The binder in this run covered a patch of strands and loops on a DUF5666 domain-containing protein from Haladaptatus, reaching across to a short helix at the N-terminus. The binder was a 125-residue nanobody, numbered sequentially here rather than by an antibody scheme.

Target sequence: MTLVQTLGDVELGERIRMTVDGDSTIEGEATPVDYDPEERLRVEIDGEEDSRVRRDVRADRKNGDWTTPKVRRYTPNQGDWAVRGVVTDVRIEER

Starting nanobody: EVQLVESGGGLVQPGGSLRLSCAASGVTGNIIIVGWFRQAPGKGREFVATHVDYDDYERTNYADSVKGRFTISRDNAGNSVYLQMNSLRAEDTAVYYCLFTVEVPRRGGILYTYWGQGTQVTVSS

The nanobody's CDR2 lay against the target's Asp21, Thr68, Lys70 and the strand from Val83 to Val86, while CDR3 reached Thr2, Leu3, Thr68 and Thr88. All structures were computer models, and every binding effect was predicted from them, not measured. Each candidate was compared with the current lead, initially the starting nanobody.

## Candidate 1: CDR2 side chains

In Y54I+Y57F+R59H, the binder's Tyr54 had touched the target's Thr68, Lys70 and Val86. Tyr57 had lain along Val83 to Val86, hydrogen bonding to Asp21 and the Arg84 backbone, which Arg59 only brushed.

The predicted effect was negative. His59 gained a hydrogen bond to Asp21, but Ile54 made little contact and Phe57 lost the tyrosine's bonds. The missing hydroxyl at 57 may have contributed.

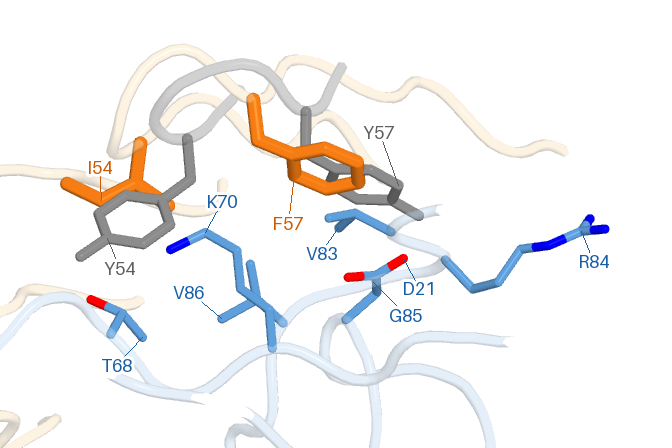
Y57F and Y54I by the target's Asp21, Thr68, Lys70 and Val86, with old side chains gray, new ones orange and target residues blue. The close-ups each come from a single predicted structure, whose polar contacts are dashed; the text goes by what most predictions agree on, which may be fewer bonds.

## Candidate 2: Tyr54 and CDR3

Y54V+P105I+Y112P again removed the Tyr54 ring from the target's Thr68, Lys70 and Val86. The binder's Pro105 and Tyr112 had no lasting contacts.

The combination was predicted to be harmless, with no real gain, and the lead stayed. Val54 touched Val86, and the binder's Asp55 picked up Thr67 and the Thr68 backbone, although Tyr57 lost Arg84. The ring at 54 appeared dispensable.

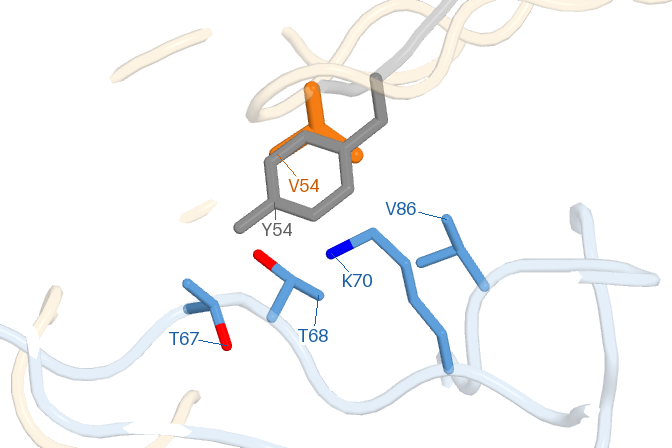
Y54V near the target's Thr67, Thr68, Lys70 and Val86.

## Candidate 3: Two tyrosines and a leucine

Y54L+Y57F+L111N replaced the same two CDR2 tyrosines as the first candidate, along with Leu111, which had rested against the target's Leu3, Thr68 and Thr88.

This was a poorer predicted binder. It yielded no reliable pose, so contacts could not explain the result, though Y57F had now featured in two setbacks.

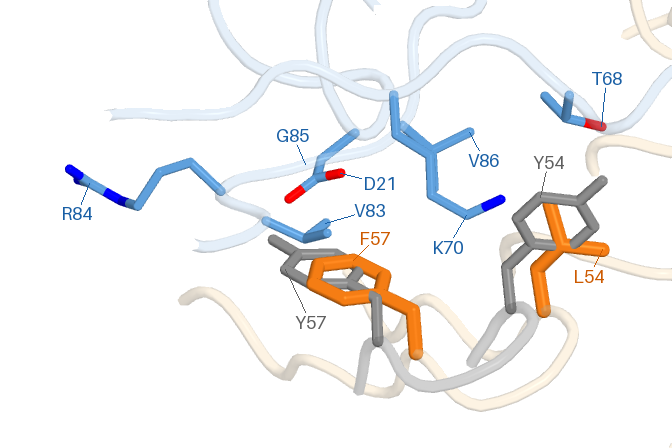
Y57F and Y54L near the target's Asp21, Thr68, Lys70 and Val86.

## Candidate 4: Positions 54, 105 and 111

Y54A+P105R+L111N cut the Tyr54 ring back to a methyl group, put arginine in place of the noncontacting Pro105, and exchanged Leu111's nonpolar contacts for an amide.

The candidate was predicted to bind more tightly and became the current lead. Ala54 touched the target's Thr68, Asn111 hydrogen bonded to the Thr88 backbone, and Arg105 had no steady partner. As with Val54, the binder's Asp55 gained Thr67 and the Thr68 backbone, suggesting that a small neighbor let it settle against this loop. Tyr57 lost its bond to Asp21.

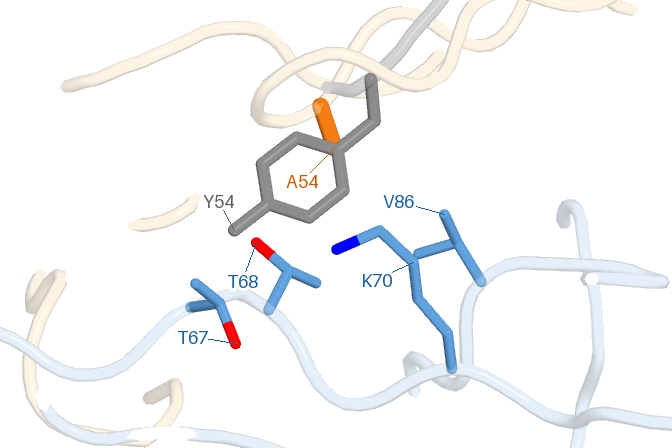
Y54A beside the target's Thr67, Thr68, Lys70 and Val86.

## Candidate 5: All three loops

I33K+D55H+G108F altered Ile33, which touched the target's Asp21; Asp55, which formed a salt bridge with Lys70; and Gly108, whose backbone paired with Leu3 and Val4.

The result was computed to be strongly unfavorable, with no dependable pose. Losing the negative charge opposite Lys70 or crowding the glycine's backbone pairing could each have been responsible.

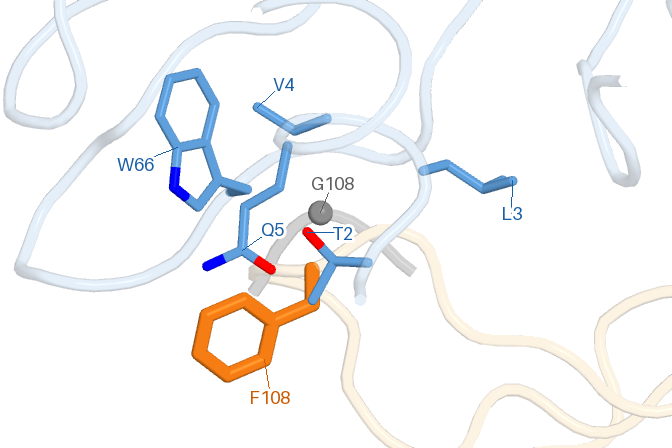
G108F overlaid on the lead's pose, near the target's Leu3, Val4 and Trp66.

## Candidate 6: Moving bulk between loops

Before V52G+E103Q+G109I, the binder's Val52 sat against the target's Asp21 and Val86, Glu103 hydrogen bonded to Thr68, and Gly109 grazed Leu3.

Predicted binding was much weaker, and the pose shifted. Gln103 kept the hydrogen bond and Ile109 reached Leu3 and Trp66, but Gly52 held no contact and Ala54 left Thr68. The new CDR3 contacts apparently could not offset the lost CDR2 packing.

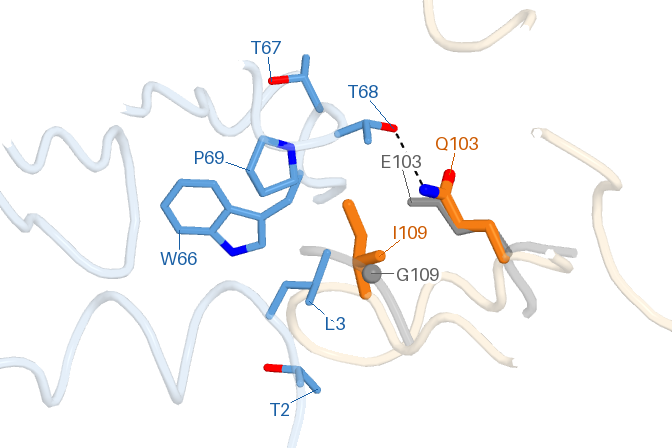
G109I and E103Q with the target's Leu3, Trp66 and Thr68.

## Candidate 7: Shorter side chains

Y57T+T101S+E103D trimmed Tyr57, which spanned the target's Lys70, Val83, Gly85 and Val86. It also shortened Thr101, just within reach of Thr88, and Glu103, bonded to Thr68.

The substitutions were predicted to be harmful. Asp103 kept its bond and the binder's Arg59 formed a salt bridge with Asp21, but Thr57 touched only Lys70. Threonine was probably too small to cover the strand.

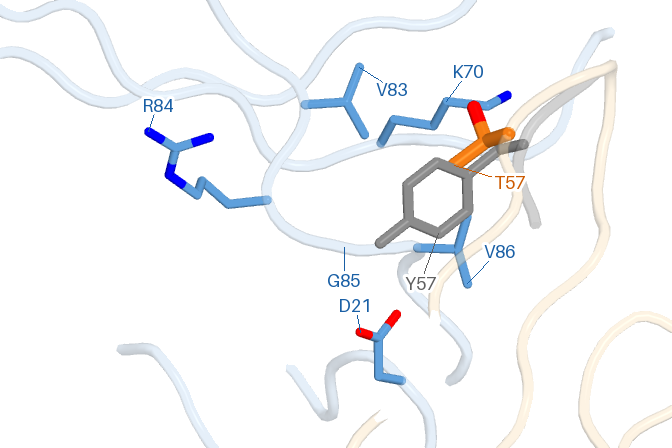
Y57T with the target's Lys70, Val83, Gly85 and Val86.

## Candidate 8: The edges of the interface

D56T+R107Q+T113L involved little existing contact. The binder's Asp56 and Thr113 had no steady partners, and Arg107 only skimmed the target's Thr2 and Trp66.

The predicted effect was positive, making this the current lead. Gln107 hydrogen bonded to the target's Arg61 and the Gly64 backbone, plausibly because a neutral amide suits an arginine neighbor better than another positive charge. Leu113 met Thr88 as Asn111 left it, Tyr57 regained its Asp21 bond, and Thr56 remained free. No single substitution could be credited.

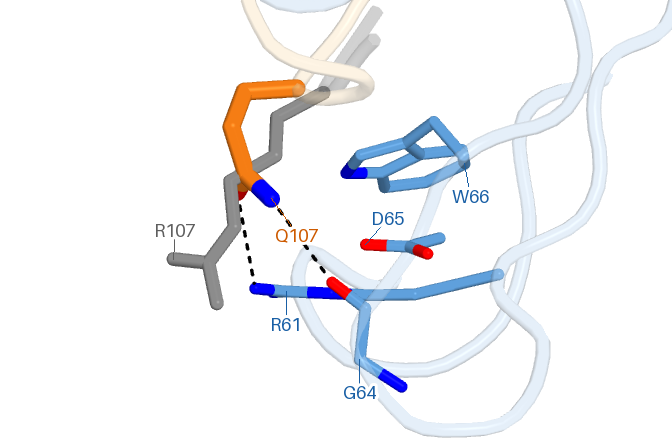
R107Q beside the target's Arg61, Gly64, Asp65 and Trp66.

## Candidate 9: Resizing four positions

I33S+V52L+A54Y+G108V shrank Ile33, which touched the target's Asp21 and Thr88. It enlarged Val52 (against Asp21 and Val86), Ala54 (against Thr68) and Gly108 (paired with the Leu3 and Val4 backbone).

This was a far poorer predicted binder, without a trustworthy pose. Crowding was one possible cause, though the starting design had accommodated Tyr54.

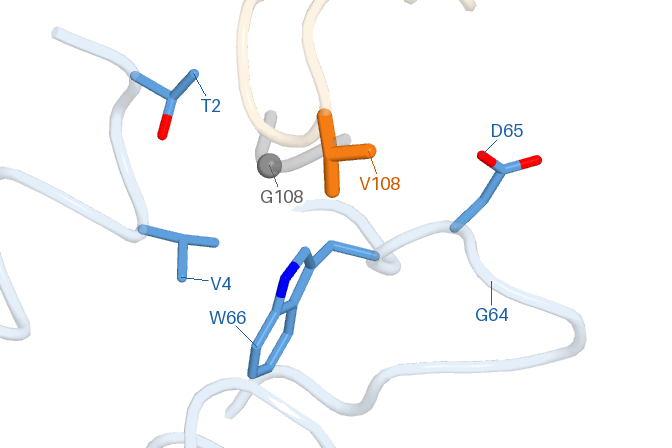
G108V near the target's Thr2, Val4, Asp65 and Trp66.

## Candidate 10: Val52 and CDR3

V52Y+T101R+R106T+I110V put a ring where Val52 met the target's Asp21 and Val86. The binder's Arg106 had touched Asp65 and paired with the Trp66 backbone, while Thr101 and Ile110 made only glancing contacts around Thr88.

The predicted effect was sharply negative, and no convincing pose emerged. Glycine, leucine and tyrosine at 52 had all accompanied large losses, hinting at a space sized for valine.

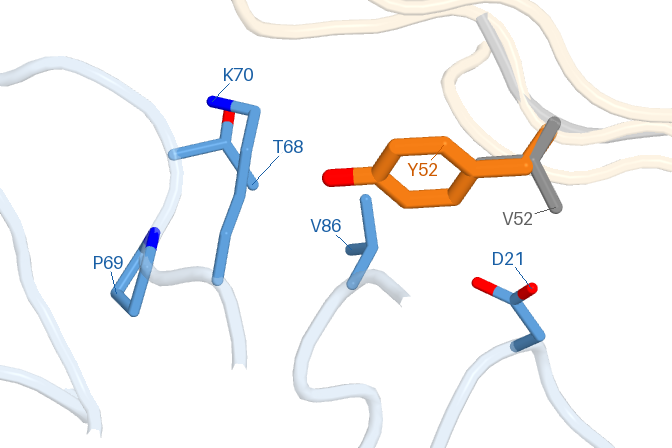
V52Y overlaid on the lead's pose, by the target's Asp21, Lys70 and Val86.

## Candidate 11: Charge changes

R59S+R106A+G109D removed Arg59, loosely near the target's Asp21 and Arg84, and Arg106, which engaged Asp65 and Trp66. It added an acid at Gly109, which brushed Leu3 and Pro69.

The candidate was predicted to bind far more weakly. Ala106 had no steady contact, Ser59 and Asp109 made only faint ones, and the binder's Gly108 lost its backbone bond to Leu3. CDR3 seemed to have loosened, perhaps because aspartate fitted poorly beside nonpolar Leu3 and Pro69.

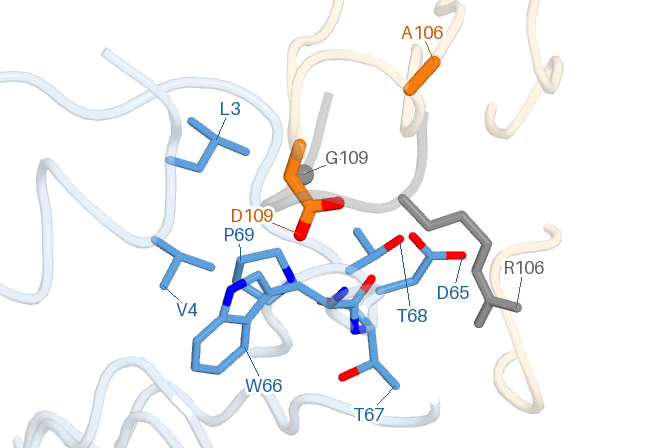
G109D and R106A with the target's Leu3, Asp65, Trp66 and Pro69.

## Candidate 12: Two serines and CDR3

In N30S+D53S+T101G+R106I, the binder's Asn30 and Asp53 had no regular partners and Thr101 scarcely reached the target's Thr88. Only Arg106, at Asp65 and Trp66, was firmly engaged.

The set was computed to be favorable and became the current lead. The serines and glycine made no steady contacts, while Ile106's backbone hydrogen bonded to the target's Arg61. The binder's Arg105 now lay against Asp65 and Glu103 against Thr68, though Gly108 lost its backbone pairing. The gain may have come from CDR3 resettling as a whole.

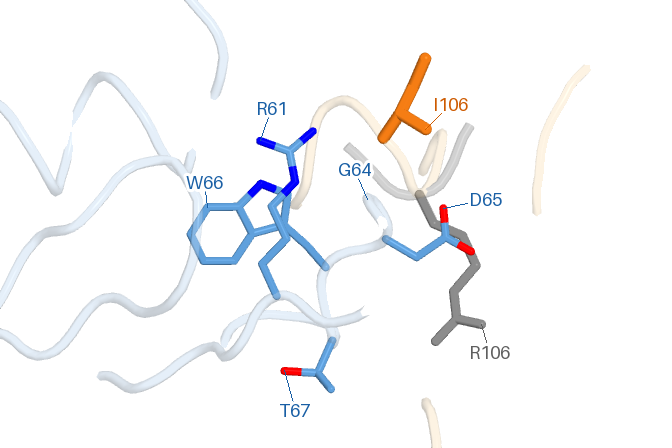
R106I beside the target's Arg61, Asp65 and Trp66.

## Candidate 13: Ile32 and two amides

I32V+Q107H+N111G changed Ile32, lightly touching the target's Thr68 and Val86. Gln107 and Asn111 both lay against Thr2 by this stage, with Asn111 also bonded to the Leu3 backbone.

The combination was predicted to be very harmful. The pose moved: Val32 remained marginal, His107 only grazed Asn63 and Asp65, and Gly111 lost contact. Releasing the target's N-terminus may have unsettled CDR2 as well, since Ala54 left Thr68 and Asp55 left Thr67.

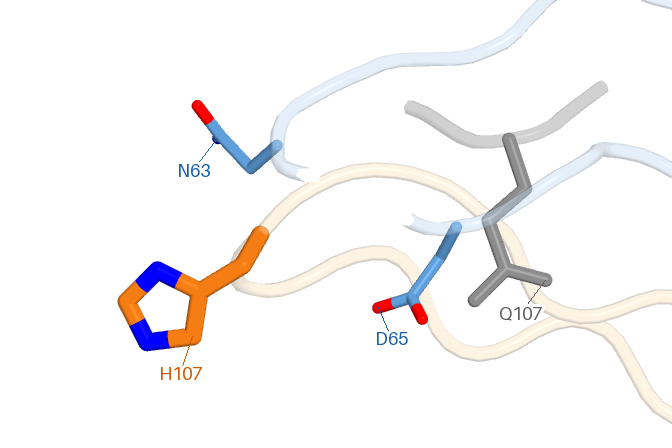
Q107H near the target's Asn63 and Asp65, with the previous binder overlaid on the new pose.

## Candidate 14: CDR1 and CDR2

I32K+T50S+D55Y altered the lightly engaged Ile32 and Thr50, which hydrogen bonded to the target's Asp21 backbone. It also replaced Asp55, the partner of Thr67, Thr68 and Lys70.

The outcome was computed to be highly unfavorable, and the pose was uncertain. Tyrosine could not supply the salt bridge to Lys70, a likely contributor.

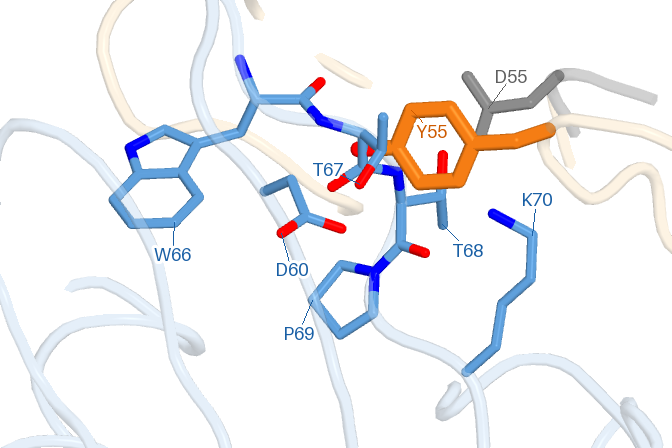
D55Y overlaid on the lead's pose, near the target's Thr67, Thr68 and Lys70.

## Candidate 15: Three CDR3 neighbors

R105P+I106R+Q107R restored the starting residues at these positions. In the lead, Arg105 touched the target's Asp65 and hydrogen bonded to Thr68 and the Trp66 backbone. Ile106 bonded to Arg61, and Gln107 touched Thr2.

The reversion was a poorer predicted binder. Arg106 formed a salt bridge with Asp65 and Arg107 held Thr2, but Pro105 had no steady contact. Proline has neither a backbone NH nor a polar side chain, so it probably could not stand in for Arg105.

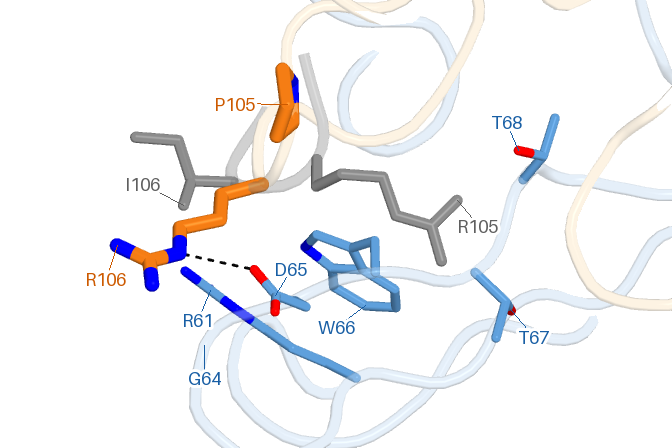
I106R and R105P with the target's Arg61, Asp65, Trp66 and Thr68.

## Candidate 16: Val52 and the CDR3 tip

V52H+Q107T+G108I+N111L replaced Val52, against the target's Asp21 and Val86, and three residues near its N-terminus. Gln107 and Asn111 touched Thr2, Asn111 bonded to Leu3, and Gly108 sat loosely nearby.

Predicted binding weakened greatly, with no credible pose to inspect. The result fitted earlier signs that positions 52 and 108 had little room, without distinguishing between them.

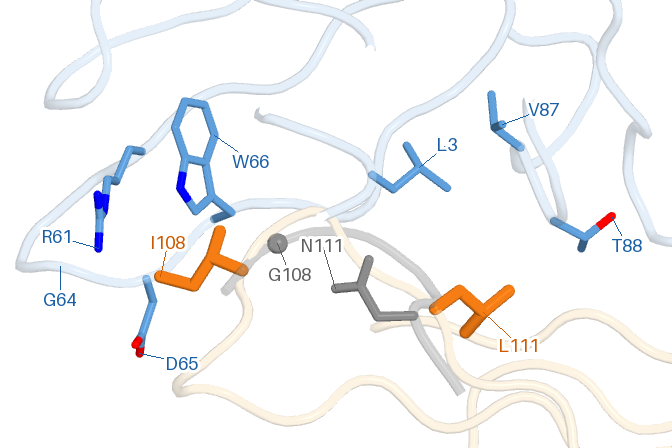
N111L and G108I overlaid on the lead's pose, near the target's Leu3, Trp66 and Thr88.

## Candidate 17: Across CDR2 and CDR3

D55S+R59Y+Q107V+I110F removed Asp55's salt bridge to the target's Lys70 and Arg59's bond to the Arg84 backbone. It also changed Gln107, against Thr2, and Ile110, against Thr88.

The predicted effect was strongly negative, and no pose was reliable. With small serine faring like histidine and tyrosine at 55, lost charge seemed a likelier common factor than size.

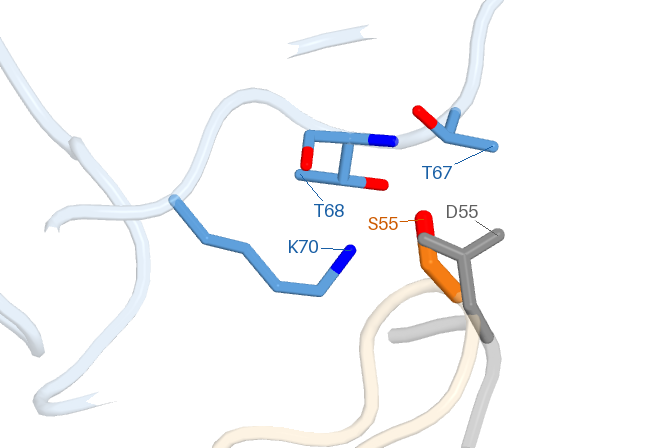
D55S overlaid on the lead's pose, by the target's Thr67, Thr68 and Lys70.

## What this target wants

Candidate 12 was the best design overall, a far better predicted binder than the start, with a confidently modelled interface. It carried N30S+D53S+Y54A+D56T+T101G+P105R+R106I+R107Q+L111N+T113L.

Final nanobody: EVQLVESGGGLVQPGGSLRLSCAASGVTGSIIIVGWFRQAPGKGREFVATHVSADTYERTNYADSVKGRFTISRDNAGNSVYLQMNSLRAEDTAVYYCLFGVEVRIQGGINYLYWGQGTQVTVSS

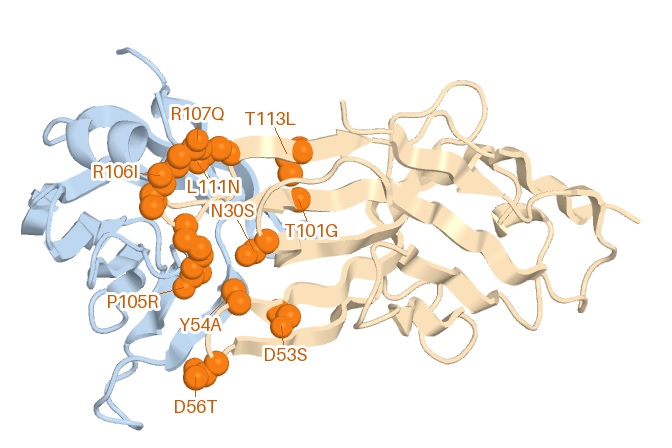
The final complex, with the target pale blue, the binder pale orange and side chains that differ from the start as orange spheres.

Substitutions always came in groups, so preferences at single positions remain inferences. In the binder's CDR2, the predictions favored valine at 52 against the target's Asp21 and Val86, a small residue at 54, and aspartate at 55 facing Lys70. At 57 they favored tyrosine, whose ring covered Val83, Gly85 and Val86 and whose hydroxyl could bond to Asp21. The binder's Ile33, Thr50 and Asn61 also gathered around Asp21.

In CDR3, they favored Glu103 and Arg105 to hydrogen bond with the target's Trp66 to Thr68 loop, followed by uncharged Ile106 and Gln107. Ile110 supplied nonpolar contact with Thr88, and Asn111 an amide for the Leu3 backbone.

The predictions argued against resizing the binder's Val52, removing the charge at 55, giving up the ring or hydroxyl at 57, or adding side chains to Gly108 and Gly109. The favorable candidates left all of those positions intact and adjusted the residues around them.